The surface that this nanobody covers on FliT, a flagellar protein from Bacillaceae, is mostly helical, with leucines and glycines set among lysines and glutamates. All structures here are computed, and every statement about binding rests on a prediction, with nothing measured.

Target sequence: MNRLLPYRSLSLQLIELINTSSEEKRDEQIQEIERILEERQAVLANAIPPFSDEEKTTGLLLLGLEKQVTEKLSTIKRDIQKDIKQLQSKKQGNQAYVNPYQSLATDGYFYDKRK

Starting nanobody: QVQLVESGGGLVQAGDSLRLSCAASGRTSSIYITAWFRQAPGKEREFVAAINLLLGMTYYADSVRGRFTISKDNAKNTVNLRMNSLKSEDTAIYYCAAGEGSDDFNPPDPGEYSYWGQGTQVTVSS

Co-folded model of the target and the binder:
Amino acid sequence: MNRLLPYRSLSLQLIELINTSSEEKRDEQIQEIERILEERQAVLANAIPPFSDEEKTTGLLLLGLEKQVTEKLSTIKRDIQKDIKQLQSKKQGNQAYVNPYQSLATDGYFYDKRK
Amino acid sequence: QVQLVESGGGLVQAGDSLRLSCAASGRTSSIYITAWFRQAPGKEREFVAAINLLLGMTYYADSVRGRFTISKDNAKNTVNLRMNSLKSEDTAIYYCAAGEGSDDFNPPDPGEYSYWGQGTQVTVSS
């Protein structure tokens, strides 16, 4: 049994989701990204040593995929930050807009926070 | 973009232990695998060990398996190579290398690694 195959599948789903860009569905897109990231973390949490030879091979294959995921997440993070700035410049007389995307823009869903 | 600096080399006697460290700086968030290679006089550069930084998996050349341990020190943000039971055959310049990943990543292949340190000398006397 290869415990890393679900991680690969989720990573491919994440890339496809990000490739489908739409400001009209931004909230739904962010919710799905967060769900997929949480499921990926759960797979990693259950994949503890020792690793089989098949899992070691799959782990190497995931390096290329993880690079793609990281690049795609960086792109959407910049888009979200731009959207937040545009909303802040448009506020007139209403309460401050609460940022529903803060978990993607500021927290540890990106790989480098785990280092 | 990424700079690697090795430390910990030196002169030791056969049977001794030595610990090498590799410190990375720059855009390190794109680095997913770190390896040690070595080159003895008159020989081609050879793979020693690698660590998959995403999952912690380790890979070793047969000549060092059971004697050397590669690990990541998260507190110091270094990748270390602990070398036990050193032999004269381990005498070489040891290089740290880092890779960004690829679909067909082959840890023993030096061409997989985009960043290299300057090397640290390890000399094992009889």

Numbering is sequential along each chain, not by an antibody scheme. Mutations are always in the binder, and each variant is compared with the parent, the best design so far.

The first variant is Y32N/N52L. In CDR1, Tyr32 lies against FliT Glu66 and Lys67 and hydrogen-bonds to Thr70; in CDR2, Asn52 bonds to the backbone of FliT Gly59. The pair gives a predicted gain and becomes the parent. Asn32 keeps Glu66 and bonds to FliT Lys113, while Leu52 covers FliT Gly59 and Leu63. Leucine plausibly suits this nonpolar patch, although neither mutation is tested alone.

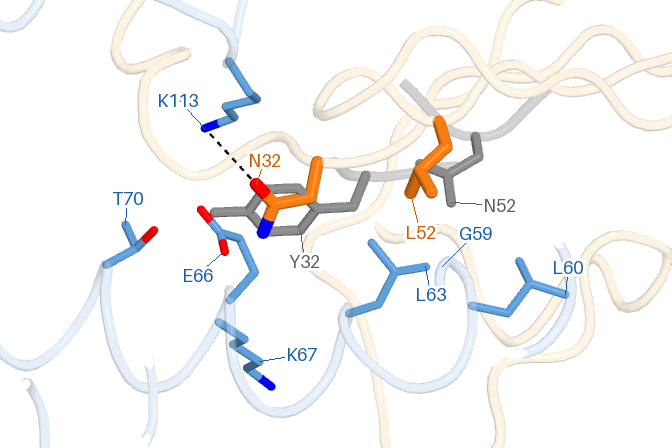
Y32N/N52L near FliT Gly59, Leu63, Glu66 and Lys113, with old side chains gray, new ones orange and target residues blue. Each close-up shows one of several predicted models, with close polar atoms joined by dashes; the text goes by what most predictions agree on, which may be fewer bonds.

Y59W/F105W enlarges two aromatics. Binder Tyr59 contacts FliT Lys56 and Leu60 and bonds to the Lys56 backbone, and Phe105 in CDR3 rests on FliT Leu63. The predicted loss is large. The pose shifts, Trp59 keeps only its packing on Lys56, and Trp105 moves to Leu60. The missing hydroxyl or the added bulk could be responsible.

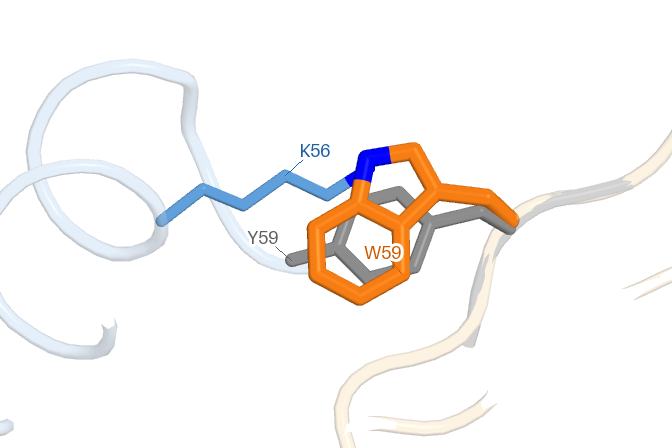
Y59W beside FliT Lys56, with the old binder laid onto the new pose.

In I31Y/M57Y/P107W, binder Ile31 only grazes the target, Met57 sits among FliT Leu4, Phe51, Glu55 and Lys56, and Pro107 meets FliT Leu60. This variant is predicted to bind far more weakly. No reliable pose emerges, perhaps because large rings crowd sites that are already filled.

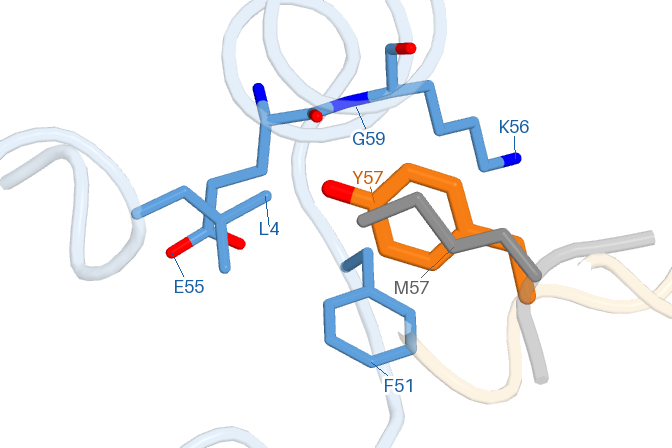
M57Y with FliT Leu4, Phe51, Glu55 and Lys56.

L53M/S102L replaces binder Leu53, which contacts FliT Tyr111, and Ser102, which brushes FliT Leu60, Leu63 and Gly64. A large predicted loss follows. Met53 finds no lasting partner and Leu102 just reaches Gly64, small changes that leave the size of the loss unexplained.

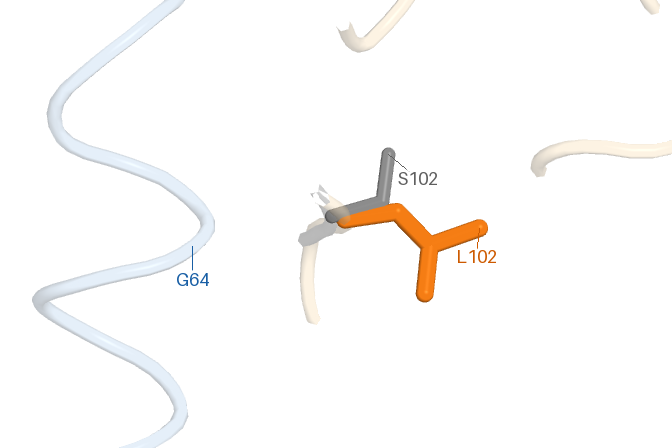
S102L next to FliT Gly64.

S30G/N32Y/D104N restores tyrosine where Asn32 meets FliT Glu66 and Lys113, and alters two binder residues without stable contacts. The variant is predicted to bind more weakly. Tyr32 contacts FliT Leu63, Glu66 and Thr70, but the Lys113 bond goes, as does the packing of binder Glu100 on FliT Lys67. This is consistent with a preference for asparagine at 32, though the other mutations may contribute.

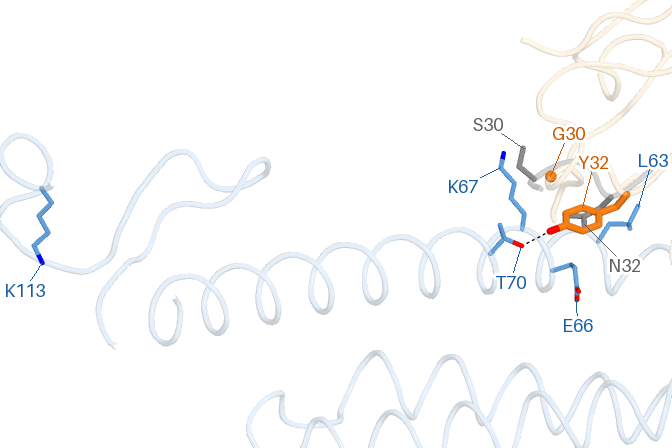
N32Y and S30G with FliT Leu63, Glu66, Thr70 and Lys113.

L53I/F105W changes the binder residues that lie on FliT Tyr111 and Leu63, respectively. Predicted binding falls sharply. Ile53 only skims FliT Lys113, while Trp105 stays on Leu63. Both variants carrying Trp105 fare badly, which suggests that the larger ring fits poorly.

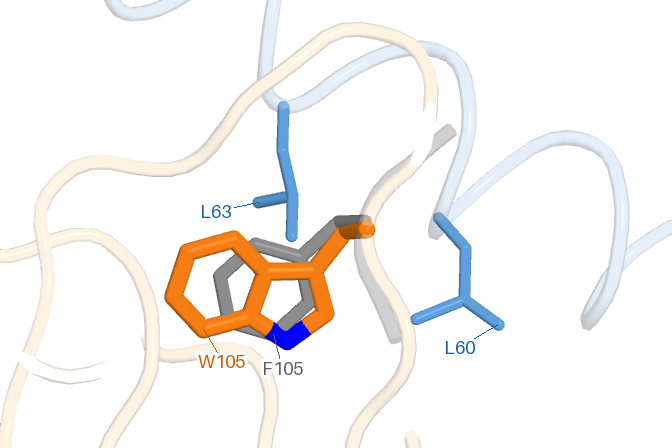
F105W beside FliT Leu60 and Leu63.

S30G/T34V/L53I pairs the same change at the FliT Tyr111 contact with mutations of binder Ser30 and Thr34, neither steadily engaged. Predicted binding is essentially unchanged, and the parent stays. Val34 and Ile53 both meet FliT Phe110, while Asn32 loses its Lys113 bond. The tolerance of Ile53 and Gly30 here points toward their companion mutations as the causes of the earlier losses.

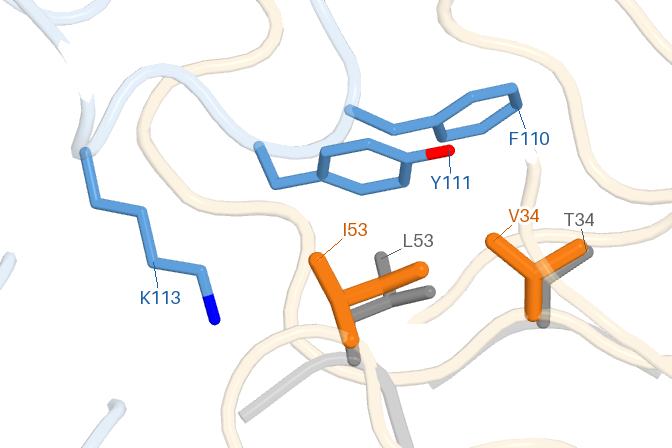
L53I and T34V with FliT Phe110, Tyr111 and Lys113.

T34V alone swaps a hydroxyl for a methyl group at a CDR1 residue that has no regular partner. It yields no appreciable predicted change. Val34 makes no lasting contact either, so its packing on FliT Phe110 apparently depends on context.

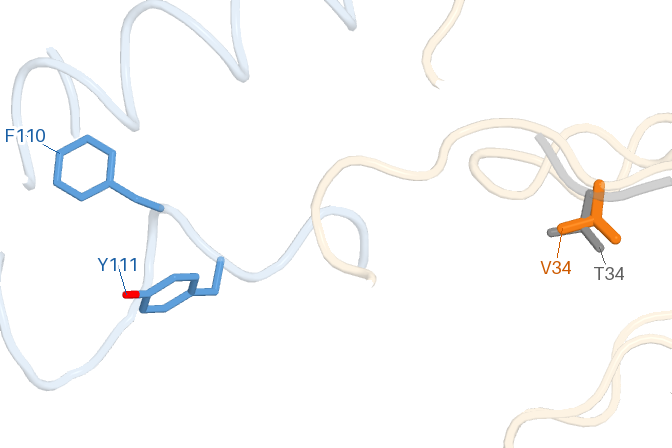
T34V near FliT Phe110 and Tyr111.

L52I/L55I/E100Q alters binder Leu52 on FliT Gly59 and Leu63, Leu55 on FliT Leu4 and Leu44, and Glu100 on FliT Lys67. The prediction stays about level, and the parent is kept. Ile52 adds FliT Leu60, Ile55 trades Leu44 for FliT Phe51, and Gln100 remains on Lys67. Nonpolar character seems to matter more than branching at 52 and 55, and the charge at 100 appears dispensable.

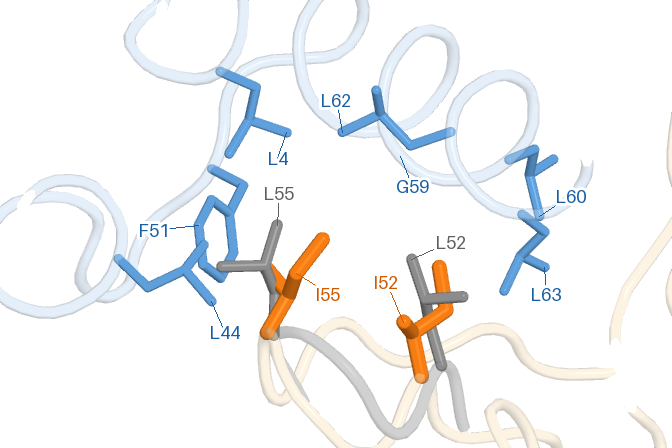
L55I and L52I among FliT Leu4, Leu44, Phe51, Gly59, Leu60 and Leu63.

S30I/S102E/F105G changes the unengaged binder Ser30, the lightly touching Ser102, and Phe105 on FliT Leu63. The result is a predicted loss. Ile30 grazes FliT Thr70 and Glu102 forms a backbone hydrogen bond with FliT Gly64, but Gly105 scarcely reaches the target. Uncovering Leu63 is a plausible cost.

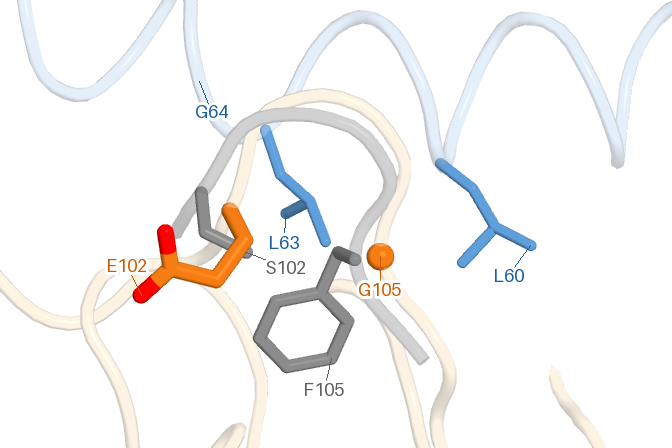
S102E and F105G with FliT Leu60, Leu63 and Gly64.

T34A/L52E/L55E shortens binder Thr34 and puts glutamates in place of the leucines that cover FliT Gly59, Leu63, Leu4 and Leu44. It is predicted to bind much more weakly. The complex has no dependable pose, probably because burying carboxylates against nonpolar surface strips their water without supplying a partner.

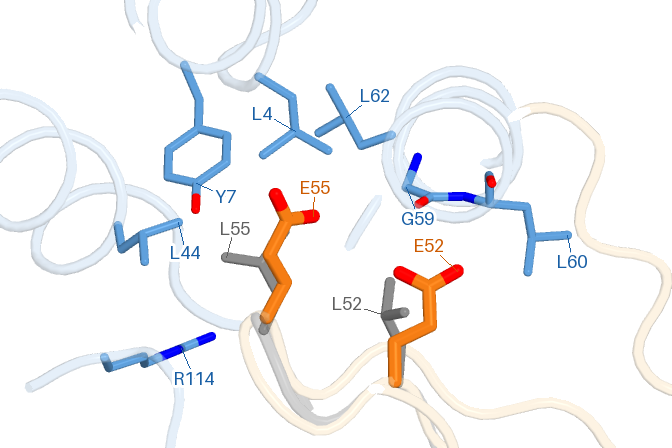
L55E and L52E near FliT Leu4, Leu44 and Gly59, with the variant laid onto the earlier design's pose.

L55D changes only the CDR2 leucine that rests on FliT Leu4 and Leu44. This single mutation brings a large predicted loss. Asp55 hardly touches FliT Leu4 and Phe51, and the binder's hold on FliT Lys113 loosens. A short, charged side chain seems unable to replace leucine in this hydrophobic patch.

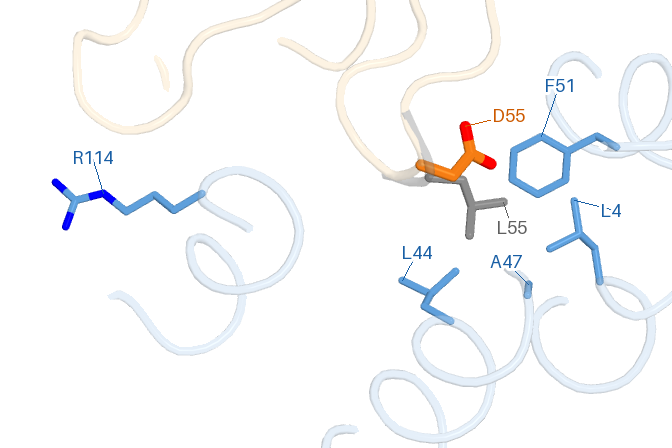
L55D with FliT Leu4, Leu44 and Phe51.

R27L/D103E affects the rim, where binder Arg27 brushes FliT Asp107 and Asp103 brushes FliT Gly64. The pair gives a predicted loss. Leu27 has no stable contact and Glu103 still skims Gly64, so the contacts offer little explanation.

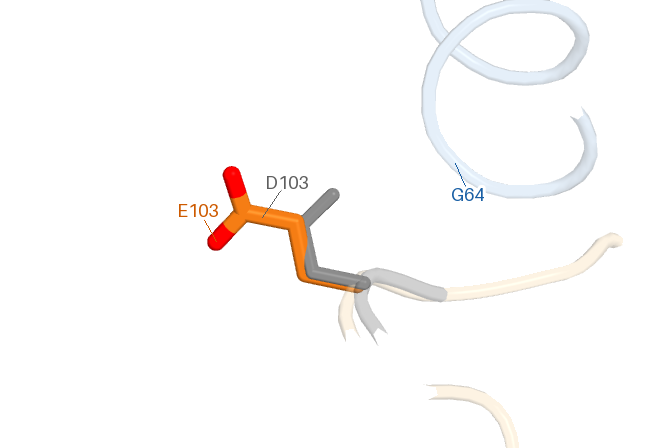
D103E beside FliT Gly64.

M57N/F105T puts smaller, polar residues in place of binder Met57, nested among FliT Leu4, Phe51, Glu55 and Lys56, and Phe105, on FliT Leu63. The predicted loss is large. Asn57 keeps Phe51 and bonds to the Glu55 backbone, Thr105 contacts FliT Leu60 and Leu63, and binder Thr58 loses its backbone bond to Lys56. The new polar contact probably cannot repay the hydrophobic surface given up.

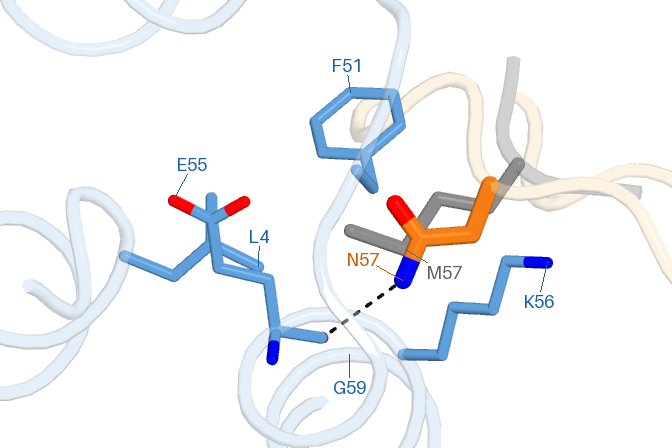
M57N with FliT Leu4, Phe51, Glu55 and Lys56.

R27L/L55G removes the arginine near FliT Asp107 and the side chain covering FliT Leu4 and Leu44. This variant is predicted to bind far more weakly. Gly55 makes only glancing contacts, the pose shifts, and binder Ile33 leaves FliT Leu63. Together with L55D, this suggests that Leu55 anchors CDR2, although R27L may share the cost.

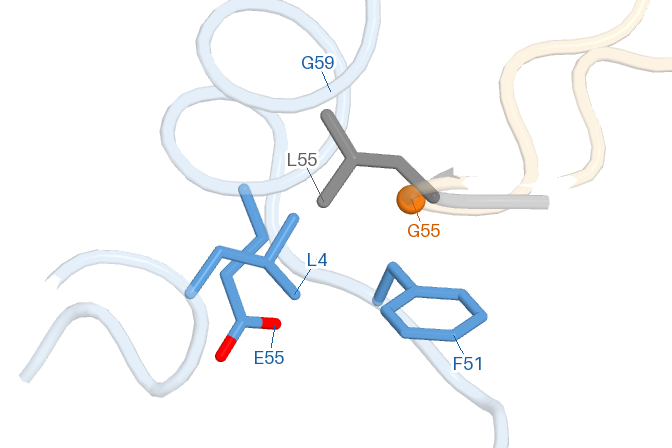
L55G near FliT Leu4, Phe51, Glu55 and Gly59, with the old binder laid onto the new pose.

S30F/L53I/P108Y changes binder Leu53, on FliT Tyr111, along with Ser30 and Pro108, which lack steady partners. The variant is predicted to bind more tightly and becomes the parent. Phe30 lies on FliT Thr70 and Ser74, and binder Leu55 gains FliT Tyr7, Gly59 and Leu62, while the Lys113 contacts lapse. Ile53 and Tyr108 have no lasting contacts. Wider coverage of the helix by Phe30 is a reasonable explanation, but no variant isolates it.

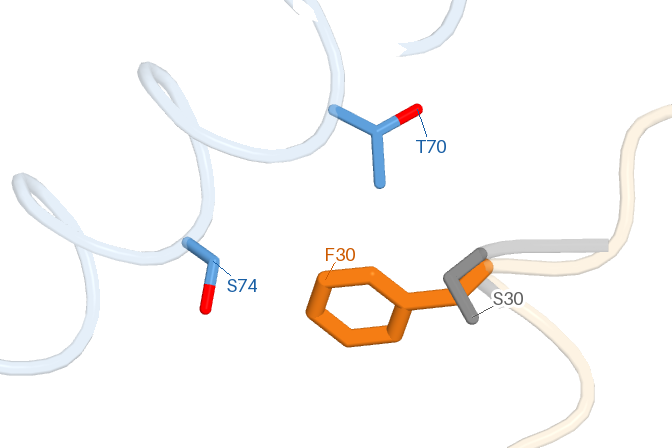
S30F with FliT Thr70 and Ser74.

L54R replaces a CDR2 leucine that contacts FliT Leu44. It gives a predicted gain and is carried forward. Arg54 only lightly touches FliT Tyr7, Leu44, Glu66 and Thr70, and binder Phe30 leaves Thr70. A positive charge near Glu66 might help, but no salt bridge appears and the contacts do not account for the gain.

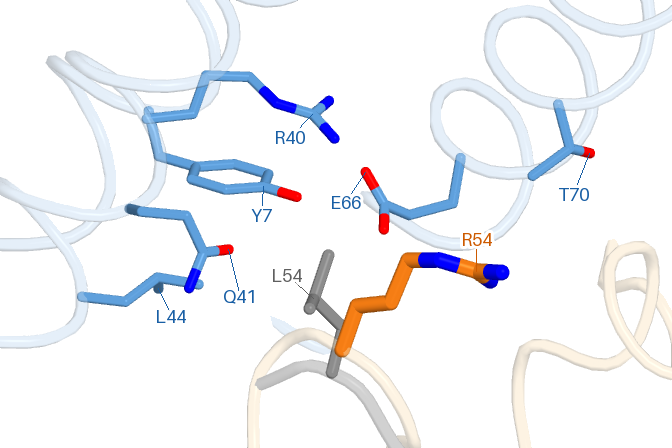
L54R among FliT Tyr7, Leu44, Glu66 and Thr70.

F30T/N32P/L52F alters binder Phe30, now on FliT Glu71 and Ser74, Asn32 on FliT Glu66, and Leu52 on FliT Gly59 and Leu63. A large predicted loss results. Thr30 disengages, Pro32 moves to Leu63, and Phe52 spreads onto FliT Leu62 and Glu66. The pose shifts, pulling binder Leu55 off Gly59 and Leu62 and bringing Arg54 close to FliT Arg40. Crowding, charge repulsion and the lost Phe30 contacts could all contribute.

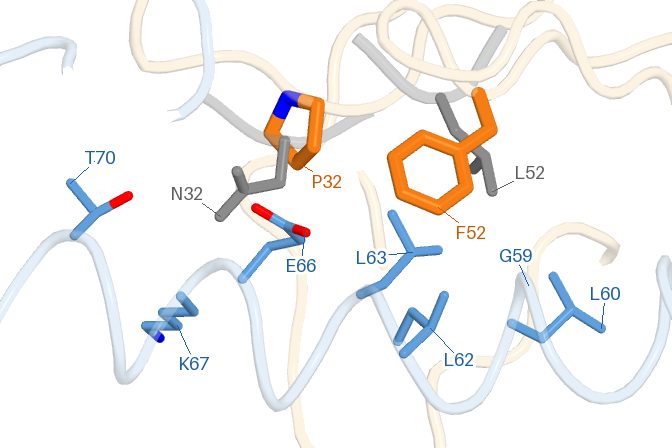
L52F and N32P with FliT Gly59, Leu62, Leu63 and Glu66.

The best design overall is the L54R variant, which carries S30F/Y32N/N52L/L53I/L54R/P108Y. It has a confidently modelled interface and is predicted to bind far more tightly than the starting nanobody.

Final sequence: QVQLVESGGGLVQAGDSLRLSCAASGRTSFINITAWFRQAPGKEREFVAAILIRLGMTYYADSVRGRFTISKDNAKNTVNLRMNSLKSEDTAIYYCAAGEGSDDFNPYDPGEYSYWGQGTQVTVSS

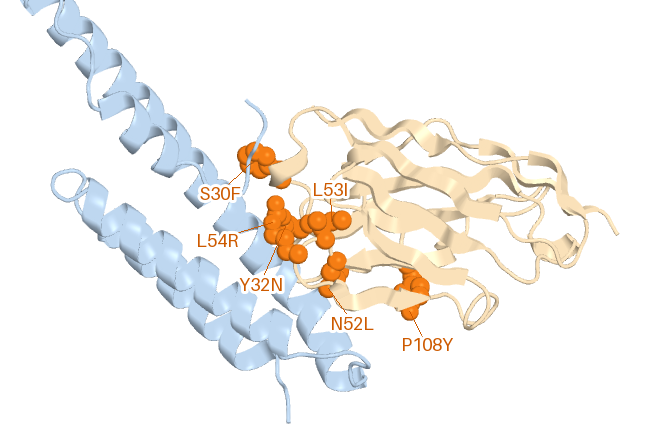
The final complex, with FliT pale blue, the binder pale orange and side chains that differ from the start as orange spheres.

The predictions favor a binder that covers FliT's nonpolar patches with side chains of closely matched size. Binder positions 52 and 55 do best with leucine or isoleucine, over FliT Gly59 and Leu63 and beside FliT Tyr7, Leu44 and Leu62, respectively. Every variant that changes Met57, Tyr59 or Phe105 shows a predicted loss, though always alongside other mutations. These residues are best kept against FliT Phe51, Lys56, Leu60 and Leu63, together with the backbone bonds that Thr58 and Tyr59 make to Lys56.

At the edge, the predictions favor Arg54 and, less directly, Phe30 and Asn32 along the FliT helix from Glu66 to Ser74. Binder positions 34, 53 and 100 tolerate conservative changes. The changes to avoid are an acidic residue or glycine at 55 and, on the evidence of combined mutations, charge or extra bulk at 52, larger rings at 57, 59, 105 and 107, and small or polar replacements at 57 and 105.